Interviewer: What is the target, and where does the binder sit?

Designer: It is the RQC P-site tRNA stabilizing factor from Synergistales. The site spans a helix, a strand and nearby loops, with both nonpolar and charged side chains.

Interviewer: The target sequence is: MAIRLDKFLKLARLVKRRTVAQEMVEAGAVRIDGRKVKPSSDVKVGSTLEVAFPRRLLVVEVLVDEEAVLKRRGCEPYRLIEDKRVNPETKLWDR

The starting design, a 77-residue minibinder, is: GLSFDELVEKLANSPKLREEVLNRAREAFEKAEGDEKDELEFLWMRLWYLVQSAEKISKDKIRKAIRRALKIAEELQ

Backbone model:
Amino acid sequence: MAIRLDKFLKLARLVKRRTVAQEMVEAGAVRIDGRKVKPSSDVKVGSTLEVAFPRRLLVVEVLVDEEAVLKRRGCEPYRLIEDKRVNPETKLWDR
Amino acid sequence: GLSFDELVEKLANSPKLREEVLNRAREAFEKAEGDEKDELEFLWMRLWYLVQSAEKISKDKIRKAIRRALKIAEELQ
Repeated sequence: MAIRLDKFLKLARLVKRRTVAQEMVEAGAVRIDGRKVKPSSDVKVGSTLEVAFPRRLLVVEVLVDEEAVLKRRGCEPYRLIEDKRVNPETKLWDR
Repeated sequence: GLSFDELVEKLANSPKLREEVLNRAREAFEKAEGDEKDELEFLWMRLWYLVQSAEKISKDKIRKAIRRALKIAEELQ
């Protein structure tokens, strides 16, 4: 079973608060496999997520898509592919 | 003076004013020390996402985000 993107972002500790996860996705700051997504979009093992923050752009591969496993201490929810420092004054995907 | 709805309208229609608000939030976060820093970072991040989406977001969402940001800034005064 797939997991909602906004829940994945929080449980994988990519964001601290689920409301921020929803806001970042609605702002177009997250892509799954290069596509635009909604907070409710499904995340599956093997998906590539691009996640934009004010000062960082992360690219990760999803390793876990089951909520019970994501909640376990020591879980490795994703593999970091890229961690790029970016200027927050530059537009979101022009960075 | 300027009502809240008039402020929301100005912010919705002025990219330059939005950038000024965002810069002030960033400066507040960067100057903060101690317990307040996490909350100011949260404020800055939420405003940053709002600015990225302002061209596609309804005025109601802009209103809510700005009202919350002003409340947080007021509490930190």

How do they meet?

Designer: Mainly through the binder's third helix, with help from its second and fourth. Every structure and binding effect here is computed rather than measured. I'll mark target residues as such; all others are the binder's.

Interviewer: What happens with tryptophan in place of Met45 and glycine in place of Gln52?

Designer: Predicted binding is weaker. Originally, Met45 rests on target Phe53 and Pro54, while Gln52 hydrogen-bonds to the backbone of target Leu92. The candidate has no reliable placement. Tryptophan may crowd the site, or glycine may cost that bond and loosen the helix.

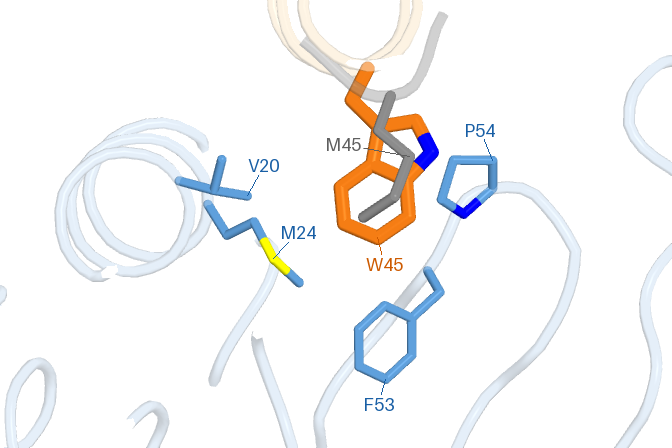
Tryptophan (orange) in place of Met45 (gray), with target Val20, Met24, Phe53 and Pro54 (blue). These views use one predicted model apiece and draw its polar contacts as dashes; some don't hold up in repeat predictions, and the text doesn't count them.

Interviewer: And asparagine in place of Tyr49, with alanine in place of Ser53?

Designer: Predicted binding is about unchanged. Tyr49 lies against target Met24, Ala27 and Ala29 and hydrogen-bonds to the backbone of target Ala52; Ser53 grazes target Ala27. The binder now sits differently, and neither replacement keeps a lasting contact, so the contacts don't explain the tie.

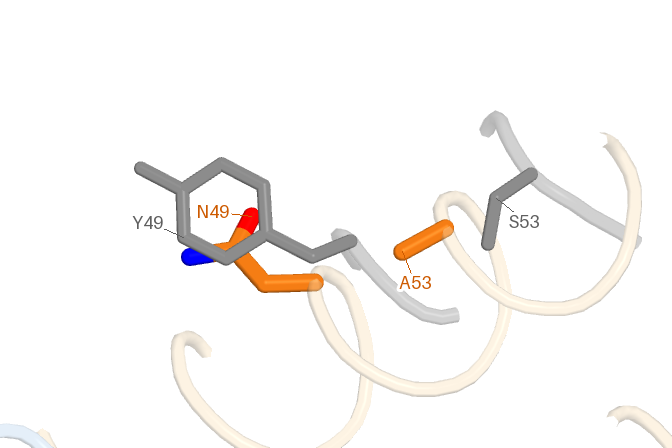
Asparagine in place of Tyr49 and alanine in place of Ser53, with the old binder overlaid on the new pose.

Interviewer: What about serine in place of Phe42 and valine in place of Ile66?

Designer: The modelled interface holds about level. Phe42 leans on target Arg17 and Val20, which serine only brushes, but Arg46 now meets that valine, perhaps compensating. Position 66 stays out of the interface. The starting design remains the best design so far.

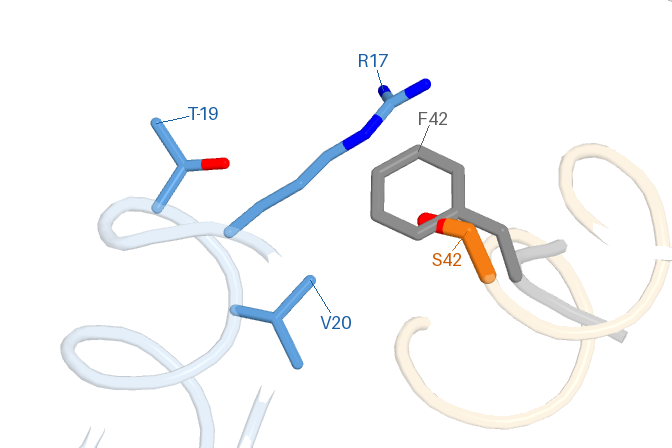
Serine in place of Phe42, with target Arg17, Thr19 and Val20.

Interviewer: Suppose serine in place of Phe42 comes with asparagine in place of Tyr49?

Designer: The modelled interface deteriorates sharply, leaving no dependable pose. Each swap is tolerated in its earlier pairing, so the binder may cope with losing either aromatic ring against the target, but not both.

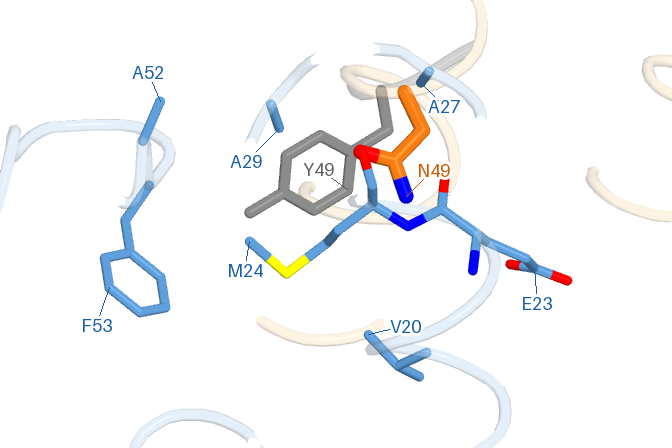
Asparagine in place of Tyr49, with target residues including Met24, Ala27, Ala29 and Ala52.

Interviewer: How about arginine in place of Glu39, glutamate in place of Tyr49 and arginine in place of Glu55?

Designer: That is computed to be highly unfavorable, and the placement is uncertain. Glu55 has no stable contact to lose, but Glu39 forms a salt bridge with target Arg17, which arginine could repel. Glutamate at 49 would also bring charge to a nonpolar patch.

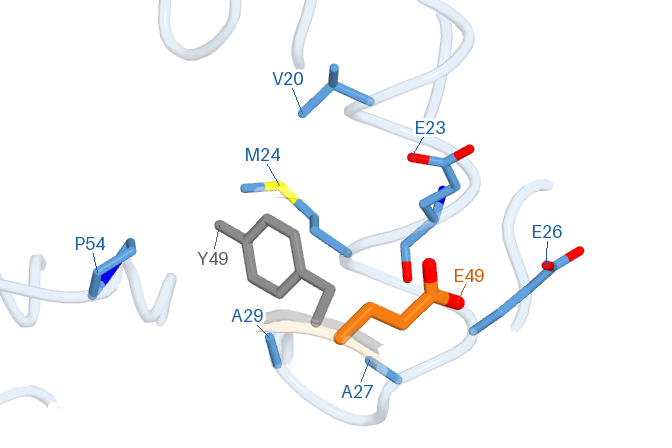
Glutamate in place of Tyr49, overlaid on the earlier pose, with target residues including Glu23, Met24 and Ala27.

Interviewer: And aspartate in place of Glu30, with asparagine in place of Arg68?

Designer: The modelled interface improves, and both swaps carry forward. Aspartate keeps the salt bridge to target Arg55. Arg68 sits near the positive target Arg17, whereas asparagine makes no lasting contact here, so relief of repulsion is plausible. Arg46 also gains packing against target Val20.

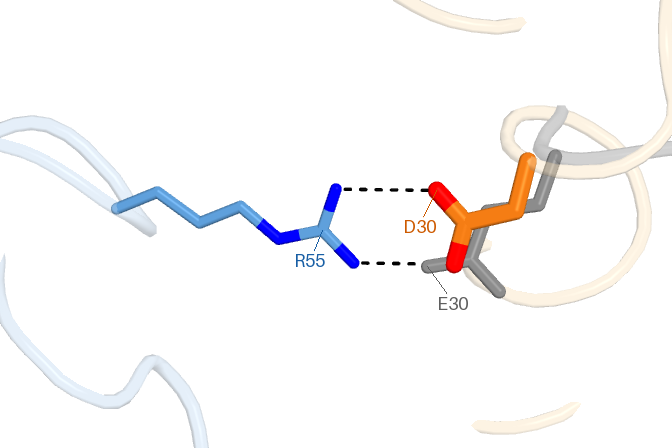
Aspartate in place of Glu30, with target Arg55.

Interviewer: What of leucine in place of Phe29 and glutamine in place of Tyr49?

Designer: This candidate is predicted to bind more weakly. The pose shifts, and position 29 loses its faint touch on target Arg55. Glutamine merely skims target Trp93 and Asp94, suggesting it cannot supply the tyrosine's packing and backbone bond.

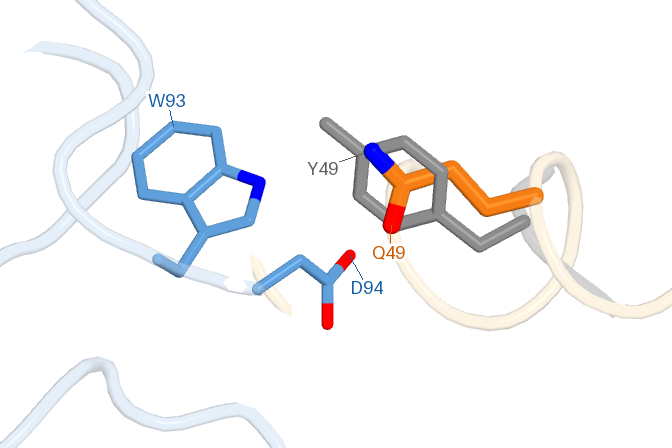
Glutamine in place of Tyr49, with target Trp93 and Asp94 and the old binder overlaid on the new pose.

Interviewer: What happens with aspartate in place of Phe42 and arginine in place of Lys61?

Designer: Predicted binding is stronger, making this the best design so far. Where phenylalanine lies against target Arg17, aspartate forms a salt bridge, probably a better match for that charge. Arg61 just reaches target Glu26, while lysine has no regular partner. Elsewhere, Arg46 hydrogen-bonds to target Thr19 but nears the like-charged target Arg17, and Ser53 settles against target Ala27.

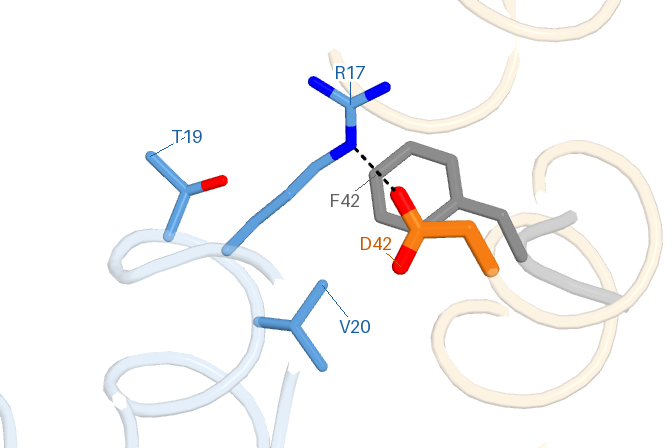
Aspartate in place of Phe42, with target Arg17, Thr19 and Val20.

Interviewer: And methionine in place of Phe29, with serine in place of Asp42?

Designer: The pair is predicted to diminish binding greatly. Position 29 grazes target Arg55 either way, but serine loses the bridge to target Arg17. Bridges from Asp38 to target Lys16 and Glu39 to target Arg17 also vanish, so Asp42 may steady this whole acidic cluster.

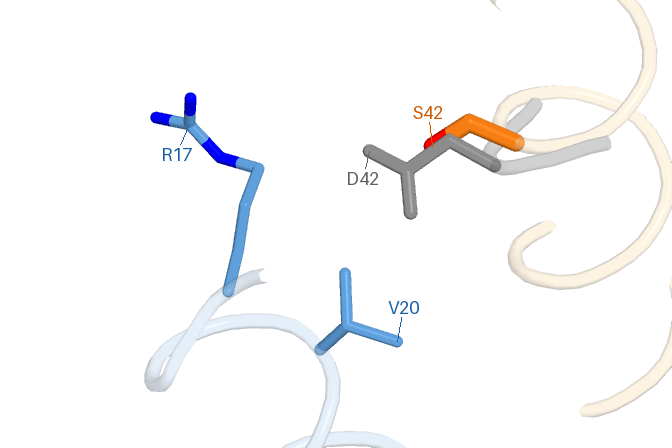
Serine in place of Asp42, with target Arg17 and Val20.

Interviewer: How about isoleucine in place of Trp44 and arginine in place of Asn68?

Designer: Predicted binding is far weaker, with no trustworthy pose. Trp44 covers target Pro54, Arg55 and Pro88, and Asn68 by now hydrogen-bonds to target Glu23. Isoleucine may be too small for that surface, and arginine may restore the earlier repulsion.

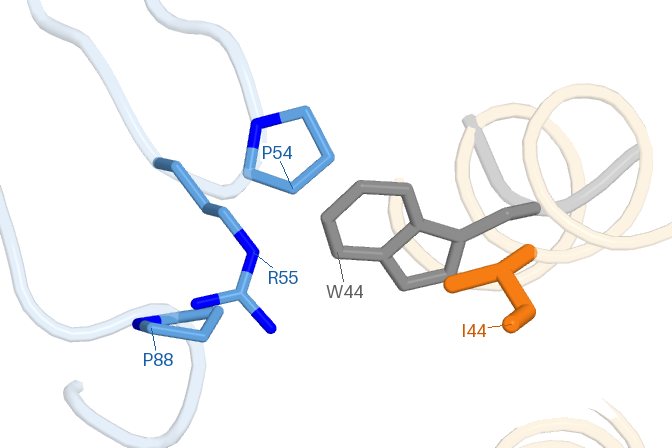
Isoleucine in place of Trp44, with target Pro54, Arg55 and Pro88.

Interviewer: What about glutamate in place of Asp30, tyrosine in place of Trp44 and asparagine in place of Ser53?

Designer: The modelled interface deteriorates. Glutamate still bridges to target Arg55, and asparagine stays against target Ala27 while adding a hydrogen bond to the backbone of target Glu26. Of tryptophan's partners, however, tyrosine keeps only target Pro54, which may outweigh that gain.

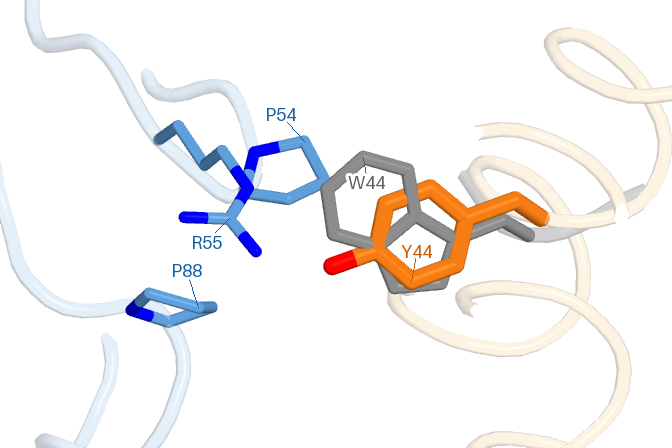
Tyrosine in place of Trp44, with target Pro54, Arg55 and Pro88.

Interviewer: And glutamate in place of Asp30, with phenylalanine in place of Asp42?

Designer: This candidate is predicted to bind much more weakly. Position 30 keeps its bridge. Phenylalanine rests on target Arg17 and Val20 without pairing charges, Asp38 loses target Lys16, and Met45 leaves target Phe53. The missing acid at 42 again looks the likelier cause.

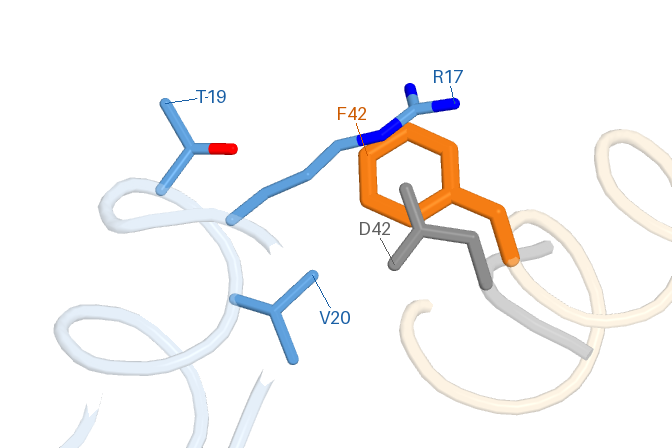
Phenylalanine in place of Asp42, with target Arg17, Thr19 and Val20.

Interviewer: What comes of glutamate in place of the binder's Lys16, isoleucine in place of Arg46 and leucine in place of Ile57?

Designer: Together they are predicted to boost binding greatly, and all carry forward. Arg46 bridges to target Glu23 and hydrogen-bonds to target Thr19, but lies near target Arg17. Isoleucine gives up those bonds and that like charge while still nestling against target Val20 and Glu23, and Arg61 takes over the bridge. This rearrangement probably matters most, since position 16 stays clear of the target and 57 still only skims target Glu26. Trp44 does lose contact with target Pro88.

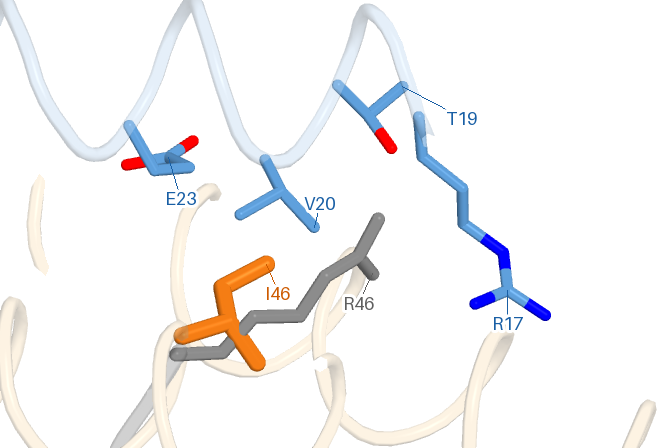
Isoleucine in place of Arg46, with target Arg17, Thr19, Val20 and Glu23.

Interviewer: How about leucine in place of Tyr49 and valine in place of Ser53?

Designer: That is computed to be unfavorable. Valine meets target Ala27 as serine does. Leucine fits against target Glu23, Met24 and Ala27, but misses target Ala29 and cannot hydrogen-bond to the backbone of target Ala52. Nonpolar packing alone seems to supply less than tyrosine does here.

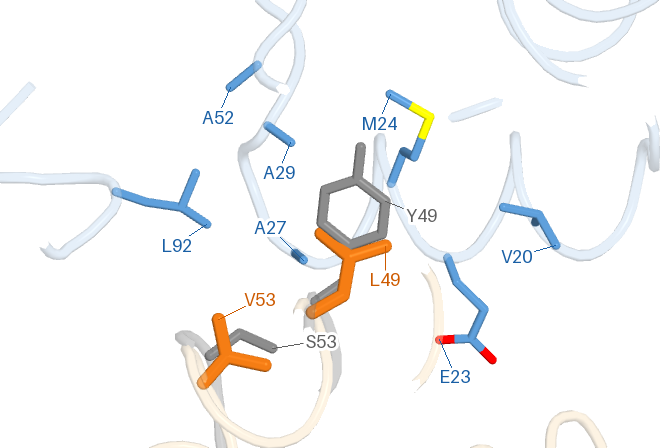
Leucine in place of Tyr49 and valine in place of Ser53, with target residues including Met24, Ala27 and Ala52.

Interviewer: And leucine in place of Ser53, lysine in place of Arg61 and glutamine in place of Glu75?

Designer: Predicted binding is weaker. Leucine stays on target Ala27. Lysine drops the bridge to target Glu23, though Lys64 picks it up, and glutamine reduces a salt bridge with target Arg17 to a hydrogen bond. Gln52 also loses target Leu92, perhaps because of the added bulk next door.

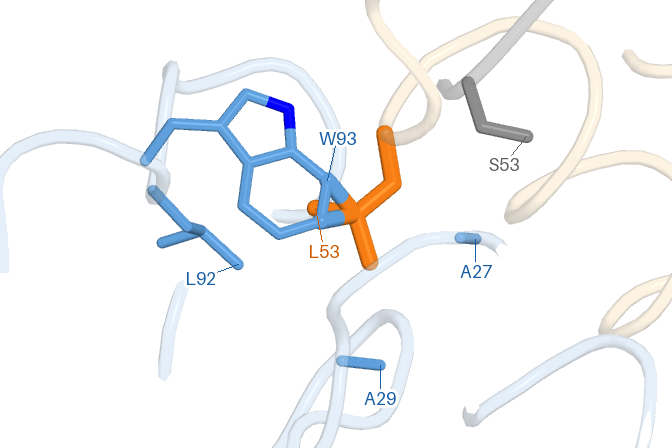
Leucine in place of Ser53, with target Ala27, Ala29, Leu92 and Trp93 and the old binder overlaid on the new pose.

Interviewer: What about leucine in place of Arg26, tyrosine in place of Ser53 and alanine in place of Arg61?

Designer: The modelled interface deteriorates severely, although leucine removes a like charge near target Arg55. Alanine loses target Glu23 and Glu26, with Lys64 again bridging to the former. Tyrosine rests on target Ala27, but both Trp48 and Gln52 lose target Leu92. Bulk at 53 and the missing Arg61 are both plausible causes.

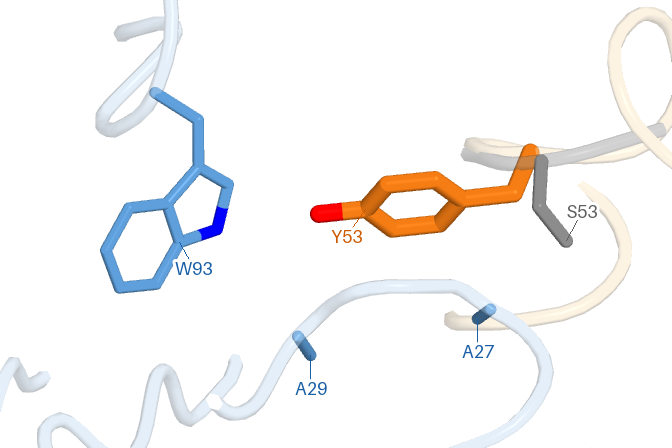
Tyrosine in place of Ser53, with target Ala27, Ala29 and Trp93.

Interviewer: And histidine in place of Gly1, with leucine in place of Glu39?

Designer: Predicted binding hardly changes, and neither swap is kept. Position 1 has no lasting contact either way. Leucine only brushes target Arg17, so Glu39's bridge appears dispensable, perhaps because Asp42 and Glu75 also pair with that arginine.

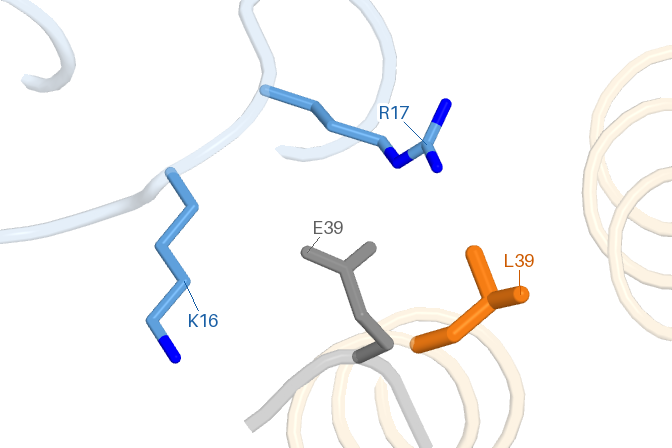
Leucine in place of Glu39, with target Lys16 and Arg17.

Interviewer: Which design is best overall?

Designer: The one that brings Glu16, Asp30, Asp42, Ile46, Leu57, Arg61 and Asn68 into the binder. It is predicted to bind far more tightly than the start, with a confidently modelled interface.

Its sequence is: GLSFDELVEKLANSPELREEVLNRAREAFDKAEGDEKDELEDLWMILWYLVQSAEKLSKDRIRKAIRNALKIAEELQ

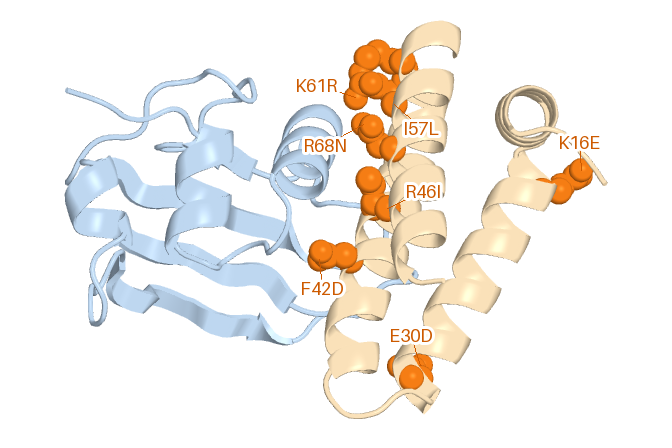
The final complex, with the target pale blue, the binder pale orange and side chains that differ from the start as orange spheres.

Interviewer: So what does this target want from a binder?

Designer: The swaps come in groups, so individual roles are inferred. The predictions favor large nonpolar side chains along the third helix: Trp44 over target Pro54 and Arg55, Met45 and Trp48 over target Phe53 and Pro54, and Ile46 against target Val20 and Glu23. Tyr49 and Gln52 combine packing with hydrogen bonds to the target backbone, and a small serine suits position 53.

Around that core, they favor complementary charges: Asp42 especially, supported by Glu75, for target Arg17, Asp38 for target Lys16, Asp30 for target Arg55, and Arg61 for target Glu23. They disfavor arginine at 46 or 68 near target Arg17, losing the acid at 42, shrinking Trp44, enlarging Ser53 and, in most combinations, replacing Tyr49.